# Mutations at the interface of a toxin-directed minibinder

The starting design is an 86-residue minibinder modelled against a toxin, of which the target sequence may represent a single domain.

Target: MLDGNDPMAHPRIHERHPEIEDGDVLAAWRSALLSASRMDGAGSWITVGVDGRGRLLEMVSVRNRGGRWLVYHAMTPPSRKTMNELKPAGRKP

Starting design: MSEEELREAAREGAEIALEVLEWLARRRMRLYAVAVRRRRSPGGGYYPAVEFYARPIANPRREYVIRFRDKSSERIRRRLREVLRQ

A model of the two together, with the target as the first chain:
């Protein structure tokens, strides 16, 4: 579940990706387009959303003990790996 | 919101919903829920959003959520269509 209160954005996002501010993560989260649960045992989710500047952001998040989401990875544009992860297995048209 | 604006939003919503359903069918995903939510705008107020919840038939433990916002800007709708076509 990706709704509810705003997430926390981990400080490492901006450190690694100076072009991404915390507000960009919040905007992309609120405008999330496609999300999928990961099968990694940690309960993490991968999401693609649109930030306030119109950029597609990939975001990886977990739910912390308080029930709030923590986004601990974000980048723009989304990687090929992320786009493949968000596409379900199946025949292409 | 005027009645004409509401009718236009409904037509646009139906077009997006049809694209989502077609995309799900092509990818062998089963739709299991549709939710209408009120989402908080960054500038204040609330707007409705429609969420489609789906699972692949071959891997039903995995969940996918696709969101469409009522009165979405043309830019956001264009981005969603781009994501769905990849």
């Amino acid at each position: 579940m990706l709704d509810g209160n705003d997430p926390m954005a981990h400080p490492r996002i901006h450190e690694r990706h100076p072009e991404i501010e915390d507000g960009d993560v919040l905007a992309a989260w609120r405008s999330a387009l496609l999300s999928a649960s990961r099968m990694d045992g940690a309960g993490s989710w991968i999401t693609v959303g649109v930030d306030g500047r119109g950029r597609l952001l990939e975001m990886v998040s977990v739910r912390n003990r308080g029930g709030r989401w923590l986004v601990y990875h974000a980048m723009t544009p989304p990687s090929r790996k992320t786009m493949n992860e968000l596409k379900p297995a199946g025949r292409k048209p | 919101m005027s009645e004409e604006e509401l009718r236009e939003a409904a037509r646009e919503g139906a077009e997006i919903a049809l694209e989502v359903l077609e995309w799900l069918a092509r990818r062998r995903m089963r739709l299991y829920a549709v939710a209408v939510r009120r989402r908080r705008s960054p500038g204040g107020g609330y707007y409705p959003a429609v969420e489609f919840y789906a699972r692949p038939i071959a891997n039903p433990r995995r969940e996918y959520v696709i969101r469409f916002r009522d009165k979405s800007s043309e830019r956001i709708r264009r981005r969603l269509r781009e994501v769905l076509r990849q």

The binder's third strand pairs edge to edge with a target strand, with Glu63, Val65 and Arg67 making backbone hydrogen bonds to target Ser37, Ser35 and Leu33. Its first helix rests against target Pro88, and its second covers target Leu33, Leu34 and Leu56. All structures and binding effects described here are computed, not measured in a laboratory.

## Design 1: Tyr64Ile, Val65Tyr, Ile66Phe

The third strand receives isoleucine in place of Tyr64, tyrosine in place of Val65 and phenylalanine in place of Ile66. The original residues contact target Pro88, Trp45 and Leu34, respectively, among others. Computed binding goes down. No reliable pose emerges, so the cause is unclear.

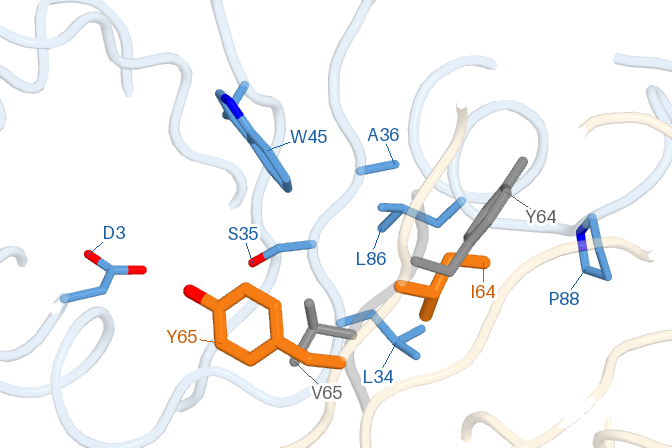
Tyr64Ile and Val65Tyr near target Pro88 and Trp45, with old side chains gray, new ones orange and target residues blue. These views use one predicted model apiece and draw its polar contacts as dashes; the text goes by what most predictions agree on, which may be fewer bonds.

## Design 2: Val65Leu, Ile66Leu

Leucine stands in place of both Val65 and Ile66, which lie against target Trp45 and Leu34. The result is a predicted loss. The complex is uncertain, but removing adjacent β-branched residues may make the pairing strand less stable.

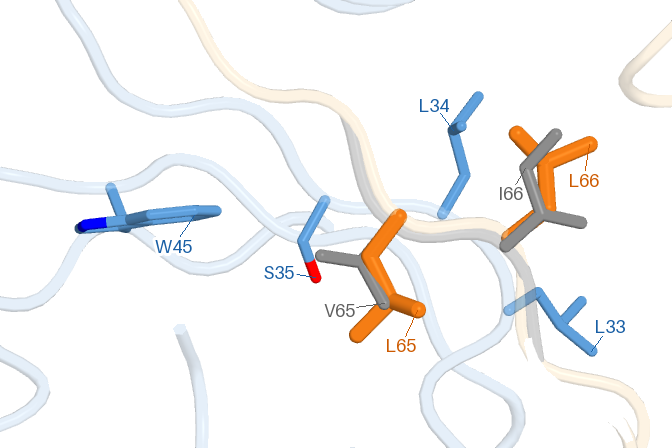
Val65Leu and Ile66Leu beside target Trp45 and Leu34.

## Design 3: Arg27Asp, Glu63Ile

This design has aspartate in place of Arg27, near target Lys87 and Pro88, and isoleucine in place of Glu63, which meets target Ser37 and Trp45. It is expected to be a weaker binder. Its placement is unresolved, and any relief of repulsion with target Lys87 appears insufficient.

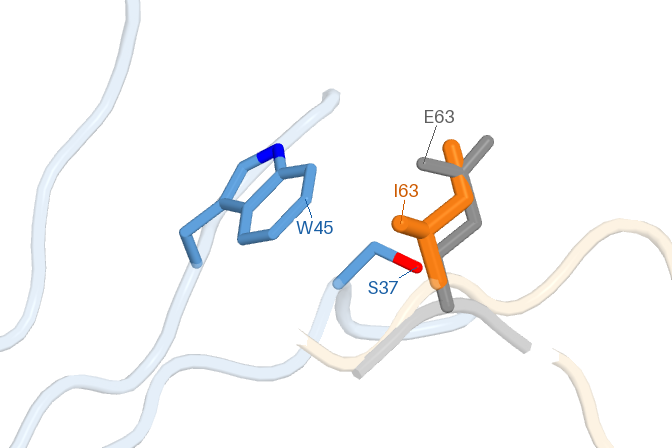
Glu63Ile beside target Ser37 and Trp45.

## Design 4: Tyr53Ile, Val65Thr, Gln86Ala

The mutations put isoleucine in place of Tyr53, threonine in place of Val65 and alanine in place of Gln86. The originals respectively graze target Met1, touch Trp45 and hydrogen-bond to Lys87. The combination is predicted to be deleterious, with no dependable structure to explain why.

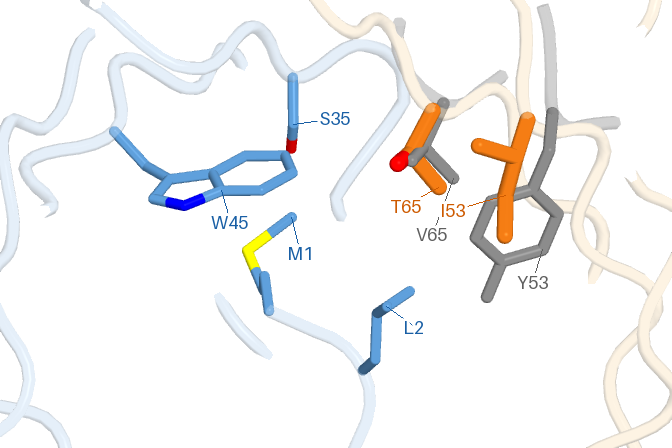
Val65Thr and Tyr53Ile near target Trp45 and Met1.

## Design 5: Met29Ile, Arg62Tyr, Arg67Met

Here isoleucine is in place of Met29, tyrosine in place of Arg62 and methionine in place of Arg67, whose target partners include Pro88, Glu85 and Leu2, respectively. This is a poorer predicted binder. Its contacts are uncertain, though losing the salt bridge to target Glu85 may contribute.

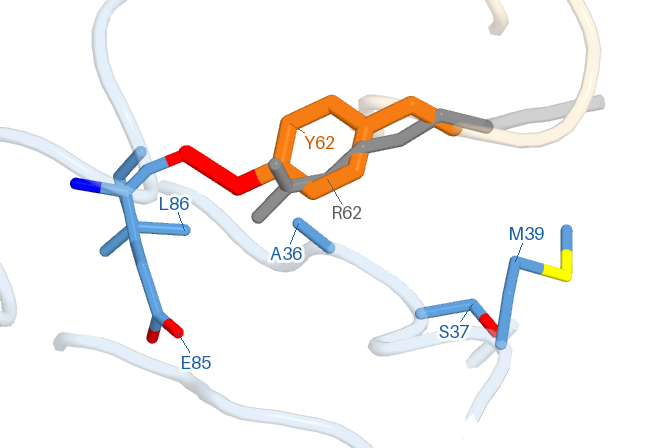
Arg62Tyr near target Met39 and Glu85.

## Design 6: Arg27Gln, Arg61Ala

Glutamine in place of Arg27, beside target Lys87, accompanies alanine in place of Arg61, a loop residue touching target Met39. The pair is predicted to be roughly neutral and is not kept. Neither arginine seems essential, although the binder cannot be placed reliably.

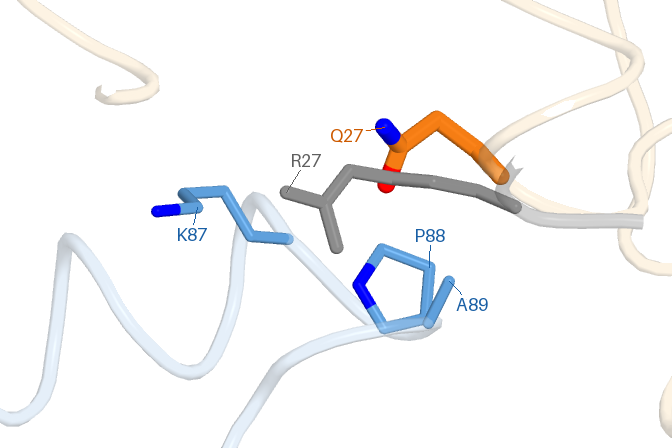
Arg27Gln beside target Lys87 and Pro88.

## Design 7: Arg27Val, Arg69His, Leu80Ile

The binder takes valine in place of Arg27, histidine in place of Arg69 and isoleucine in place of Leu80. The originals respectively meet target Pro88, brush Ser31 and cover Leu33. Computed binding falls. Without a trustworthy pose, the loss goes unexplained.

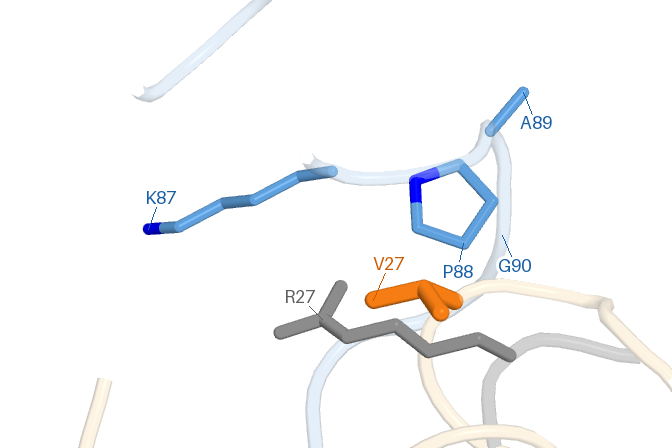
Arg27Val, overlaid on the earlier pose, near target Lys87 and Pro88.

## Design 8: Met29Leu, Arg37Tyr

The first strand carries leucine in place of Met29, which touches target Pro88, and tyrosine in place of Arg37, which has no steady partner. A predicted loss follows. The geometry is unsettled, but branched leucine may fit the proline less well than flexible methionine.

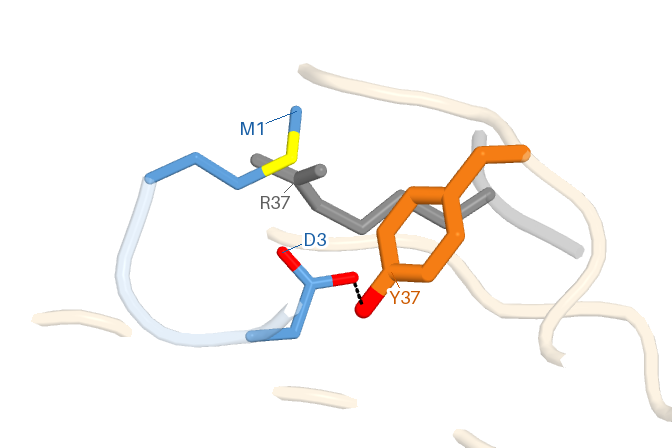
Arg37Tyr with target Met1 and Asp3.

## Design 9: Pro56Ala, Glu63Trp

Alanine in place of Pro56, a second-strand residue without lasting target contact, joins tryptophan in place of Glu63, which lies on target Trp45. The design is expected to bind more weakly. No clear pose forms; the bulky indole might crowd the paired strands.

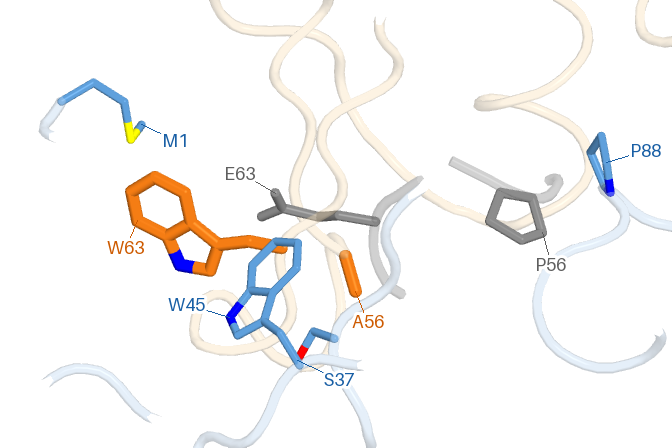
Glu63Trp and Pro56Ala with target Ser37 and Trp45.

## Design 10: Val65Ser, Ile66Tyr, Arg75Glu

This design puts serine in place of Val65, tyrosine in place of Ile66 and glutamate in place of Arg75. The strand residues contact target Trp45 and Leu34, while Arg75 skims target Gly54. Computed binding goes down. The new contacts are unknown, but tyrosine may suit the aliphatic patch poorly.

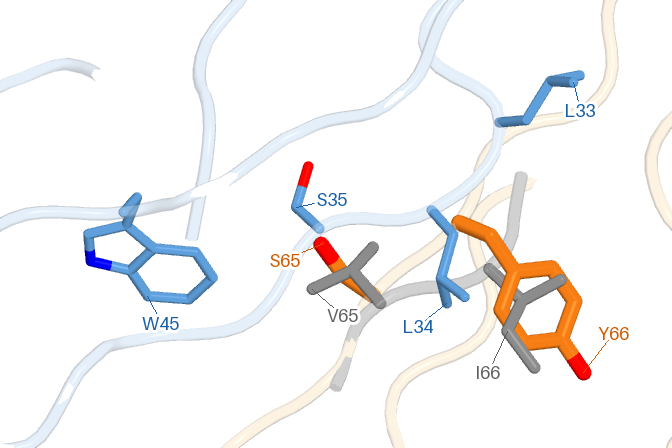
Val65Ser and Ile66Tyr beside target Trp45 and Leu34.

## Design 11: Asp70Pro

The sole mutation is proline in place of Asp70, which sits in the loop after the third strand without steady target contact. The predicted gain is large, and this design becomes the running best.

Pro70 has no steady partner either. Elsewhere, Tyr47 gains a hydrogen bond to the backbone of target Arg30, Arg62 loses one to that of target Glu85, and the charges of Arg27 and Arg28 no longer sit close to target Lys87 and Arg91. Proline restricts backbone rotation, so it probably helps by holding the loop in a suitable shape.

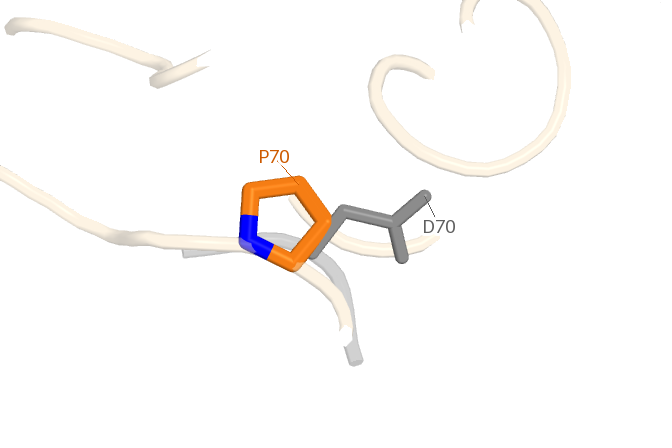
Asp70Pro, with no target residue near enough to draw.

## Design 12: Arg62Tyr, Ile66Tyr

Tyrosine appears in place of both Arg62, which forms a salt bridge with target Glu85, and Ile66, which touches target Leu34. This is a far poorer predicted binder. Tyr62 reaches target Met39, Arg91 and Lys92, and Tyr66 still meets target Leu34, but the salt bridge disappears and Leu80 leaves target Leu33. Either loss could matter.

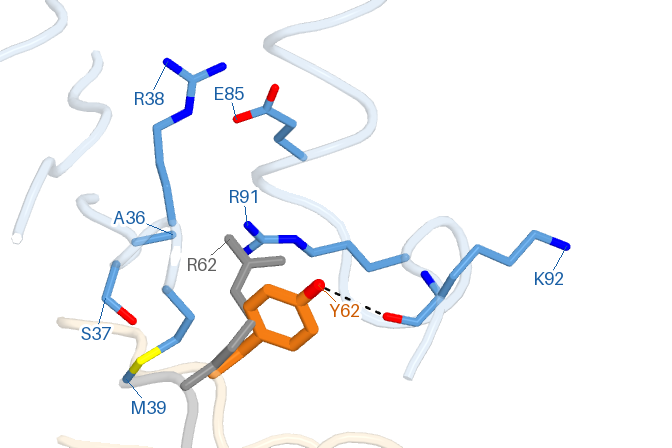
Arg62Tyr among target Met39, Glu85 and Arg91.

## Design 13: Gly43Asp, Val65Gln

Aspartate in place of Gly43, a loop residue just reaching target Arg30, comes with glutamine in place of Val65, on target Trp45. Computed binding is essentially unchanged, and the running best stays. Gln65 loses that packing but keeps its backbone bond to target Ser35, suggesting that the pairing matters more here.

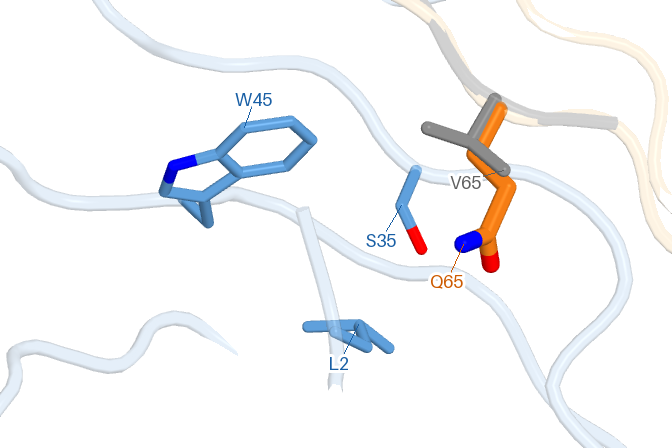
Val65Gln beside target Ser35 and Trp45.

## Design 14: Tyr64Trp, Arg69Tyr

The binder has tryptophan in place of Tyr64, which contacts target Ala36, Glu85, Leu86 and Pro88, and tyrosine in place of Arg69, which now hydrogen-bonds to target Ser31. It is expected to be a much stronger binder, and both mutations are carried forward.

Trp64 remains against target Ala36 and Pro88, while its hydrogen bond shifts from the backbone of target Glu85 to that of Leu86. Tyr69 lies across target Ser31, Ala32 and Leu33, bonding to the alanine's backbone. Aromatic rings bearing a donor plausibly suit these nonpolar patches bordered by exposed backbone, although the separate contributions are unknown.

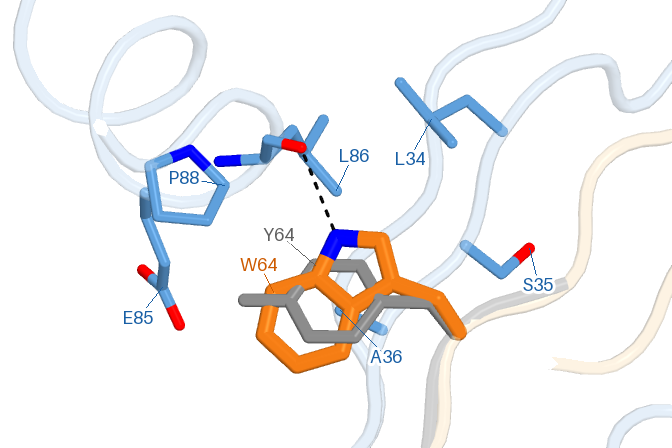
Tyr64Trp among target Ala36, Leu86 and Pro88.

## Design 15: Arg27Val, Glu63Ser

Valine in place of Arg27, which contacts target Lys87 and Pro88, is paired with serine in place of Glu63, which meets target Ser37 and Trp45. Computed binding drops sharply. Val27 touches only target Ala89, and Ser63 keeps its backbone bonds but leaves target Trp45. The shorter side chains probably cover too little surface.

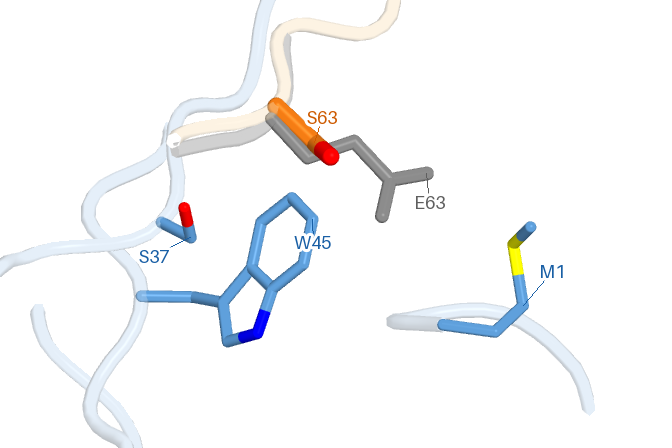
Glu63Ser beside target Ser37 and Trp45.

## Design 16: Arg28Lys, Arg62Val, Ile66Val

This design has lysine in place of Arg28 and valine in place of both Arg62 and Ile66, whose target partners include Gly90, Glu85 and Leu34, respectively. The set is predicted to be deleterious. Val66 retains its contact, Lys28 has no steady partner, and Val62 touches only target Met39. The missing salt bridge is again a plausible cause.

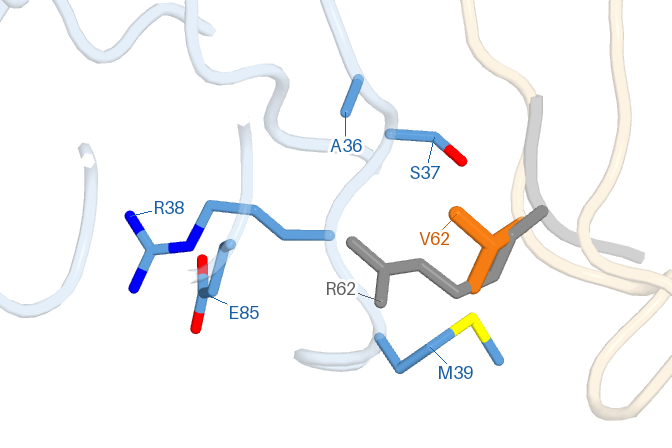
Arg62Val near target Met39 and Glu85.

## Design 17: Trp23Arg

The first helix receives arginine in place of Trp23, which rests on target Leu34 and Lys87. A large predicted loss results. No reliable pose remains, probably because a broad hydrophobic ring gives way to a positive charge beside the lysine.

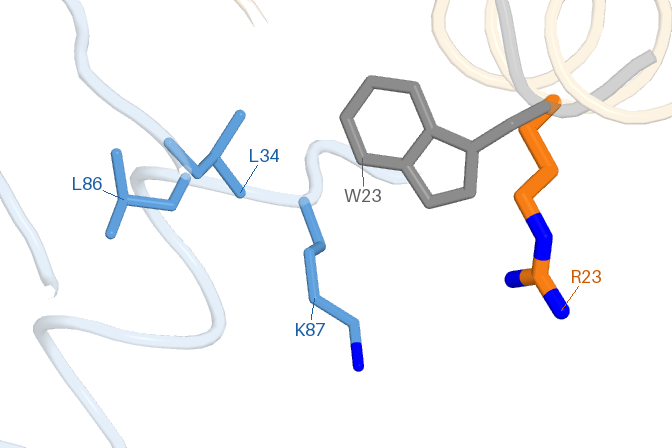
Trp23Arg, overlaid on the earlier pose, near target Leu34 and Lys87.

## Design 18: Arg27Asn, Tyr47Arg, Val83Ile

The mutations are asparagine in place of Arg27, arginine in place of Tyr47 and isoleucine in place of Val83. Arg27 contacts target Lys87 and Pro88; Tyr47, on the second strand, grazes target Arg30 and Ser31; and Val83, on the second helix, meets target Leu34, Leu56 and Lys87. Computed binding goes up, making this the running best.

Asn27 lies against target Lys87 and Ala89, Arg47 hydrogen-bonds to target Ser31 and the Arg30 backbone, and Ile83 shifts onto target Leu33, while Ile66 leaves target Leu34. The new hydrogen bonds may explain the gain, but no mutation is tested alone.

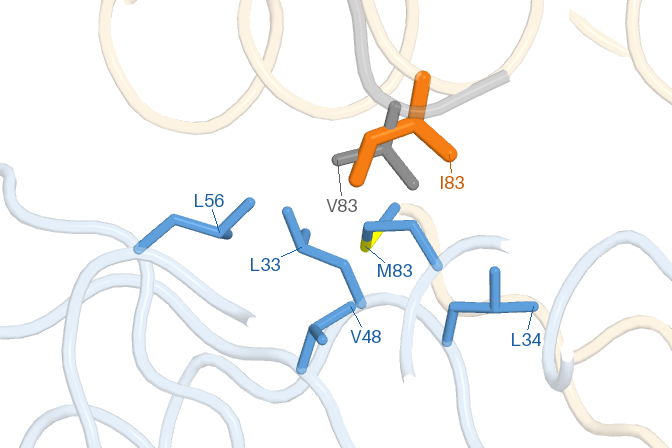
Val83Ile near target Leu33, Leu34 and Leu56.

## The final design and the target's preferences

Design 18 is the best overall and a far better predicted binder than the start. It carries Asn27, Arg47, Trp64, Tyr69, Pro70 and Ile83.

Final design: MSEEELREAAREGAEIALEVLEWLARNRMRLYAVAVRRRRSPGGGYRPAVEFYARPIANPRREWVIRFYPKSSERIRRRLREILRQ

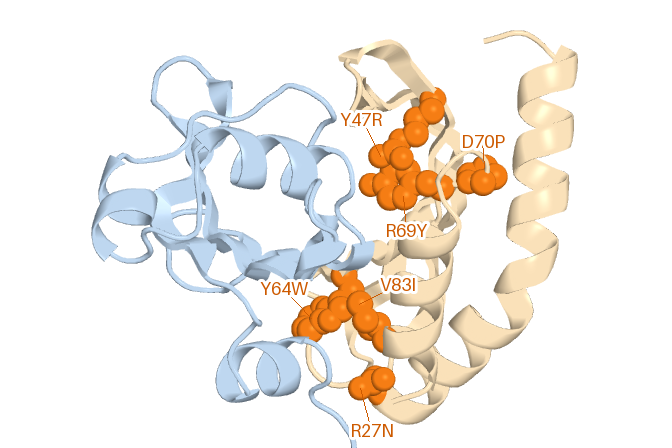
The final complex, with the target pale blue, the binder pale orange and side chains that differ from the start as orange spheres.

The predictions favor a binder strand whose positions 63, 65 and 67 pair with the target backbone from Leu33 to Ser37. Aromatic hydrogen-bond donors at 64 and 69 are favored together, as is proline in the following loop at 70. Around this strand, the preferred model sets Trp23 against target Leu34 and Lys87, Arg62 opposite target Glu85, aliphatic residues at 80 and 83 over target Leu33, and a long donor at 47 beside target Ser31.

The clearest thing to avoid is arginine at binder position 23. Every design replacing Met29, Arg62, Glu63 or Ile66 is also a poorer predicted binder, though always with other mutations present. Positions 27 and 65 appear to tolerate uncharged amide side chains in some combinations.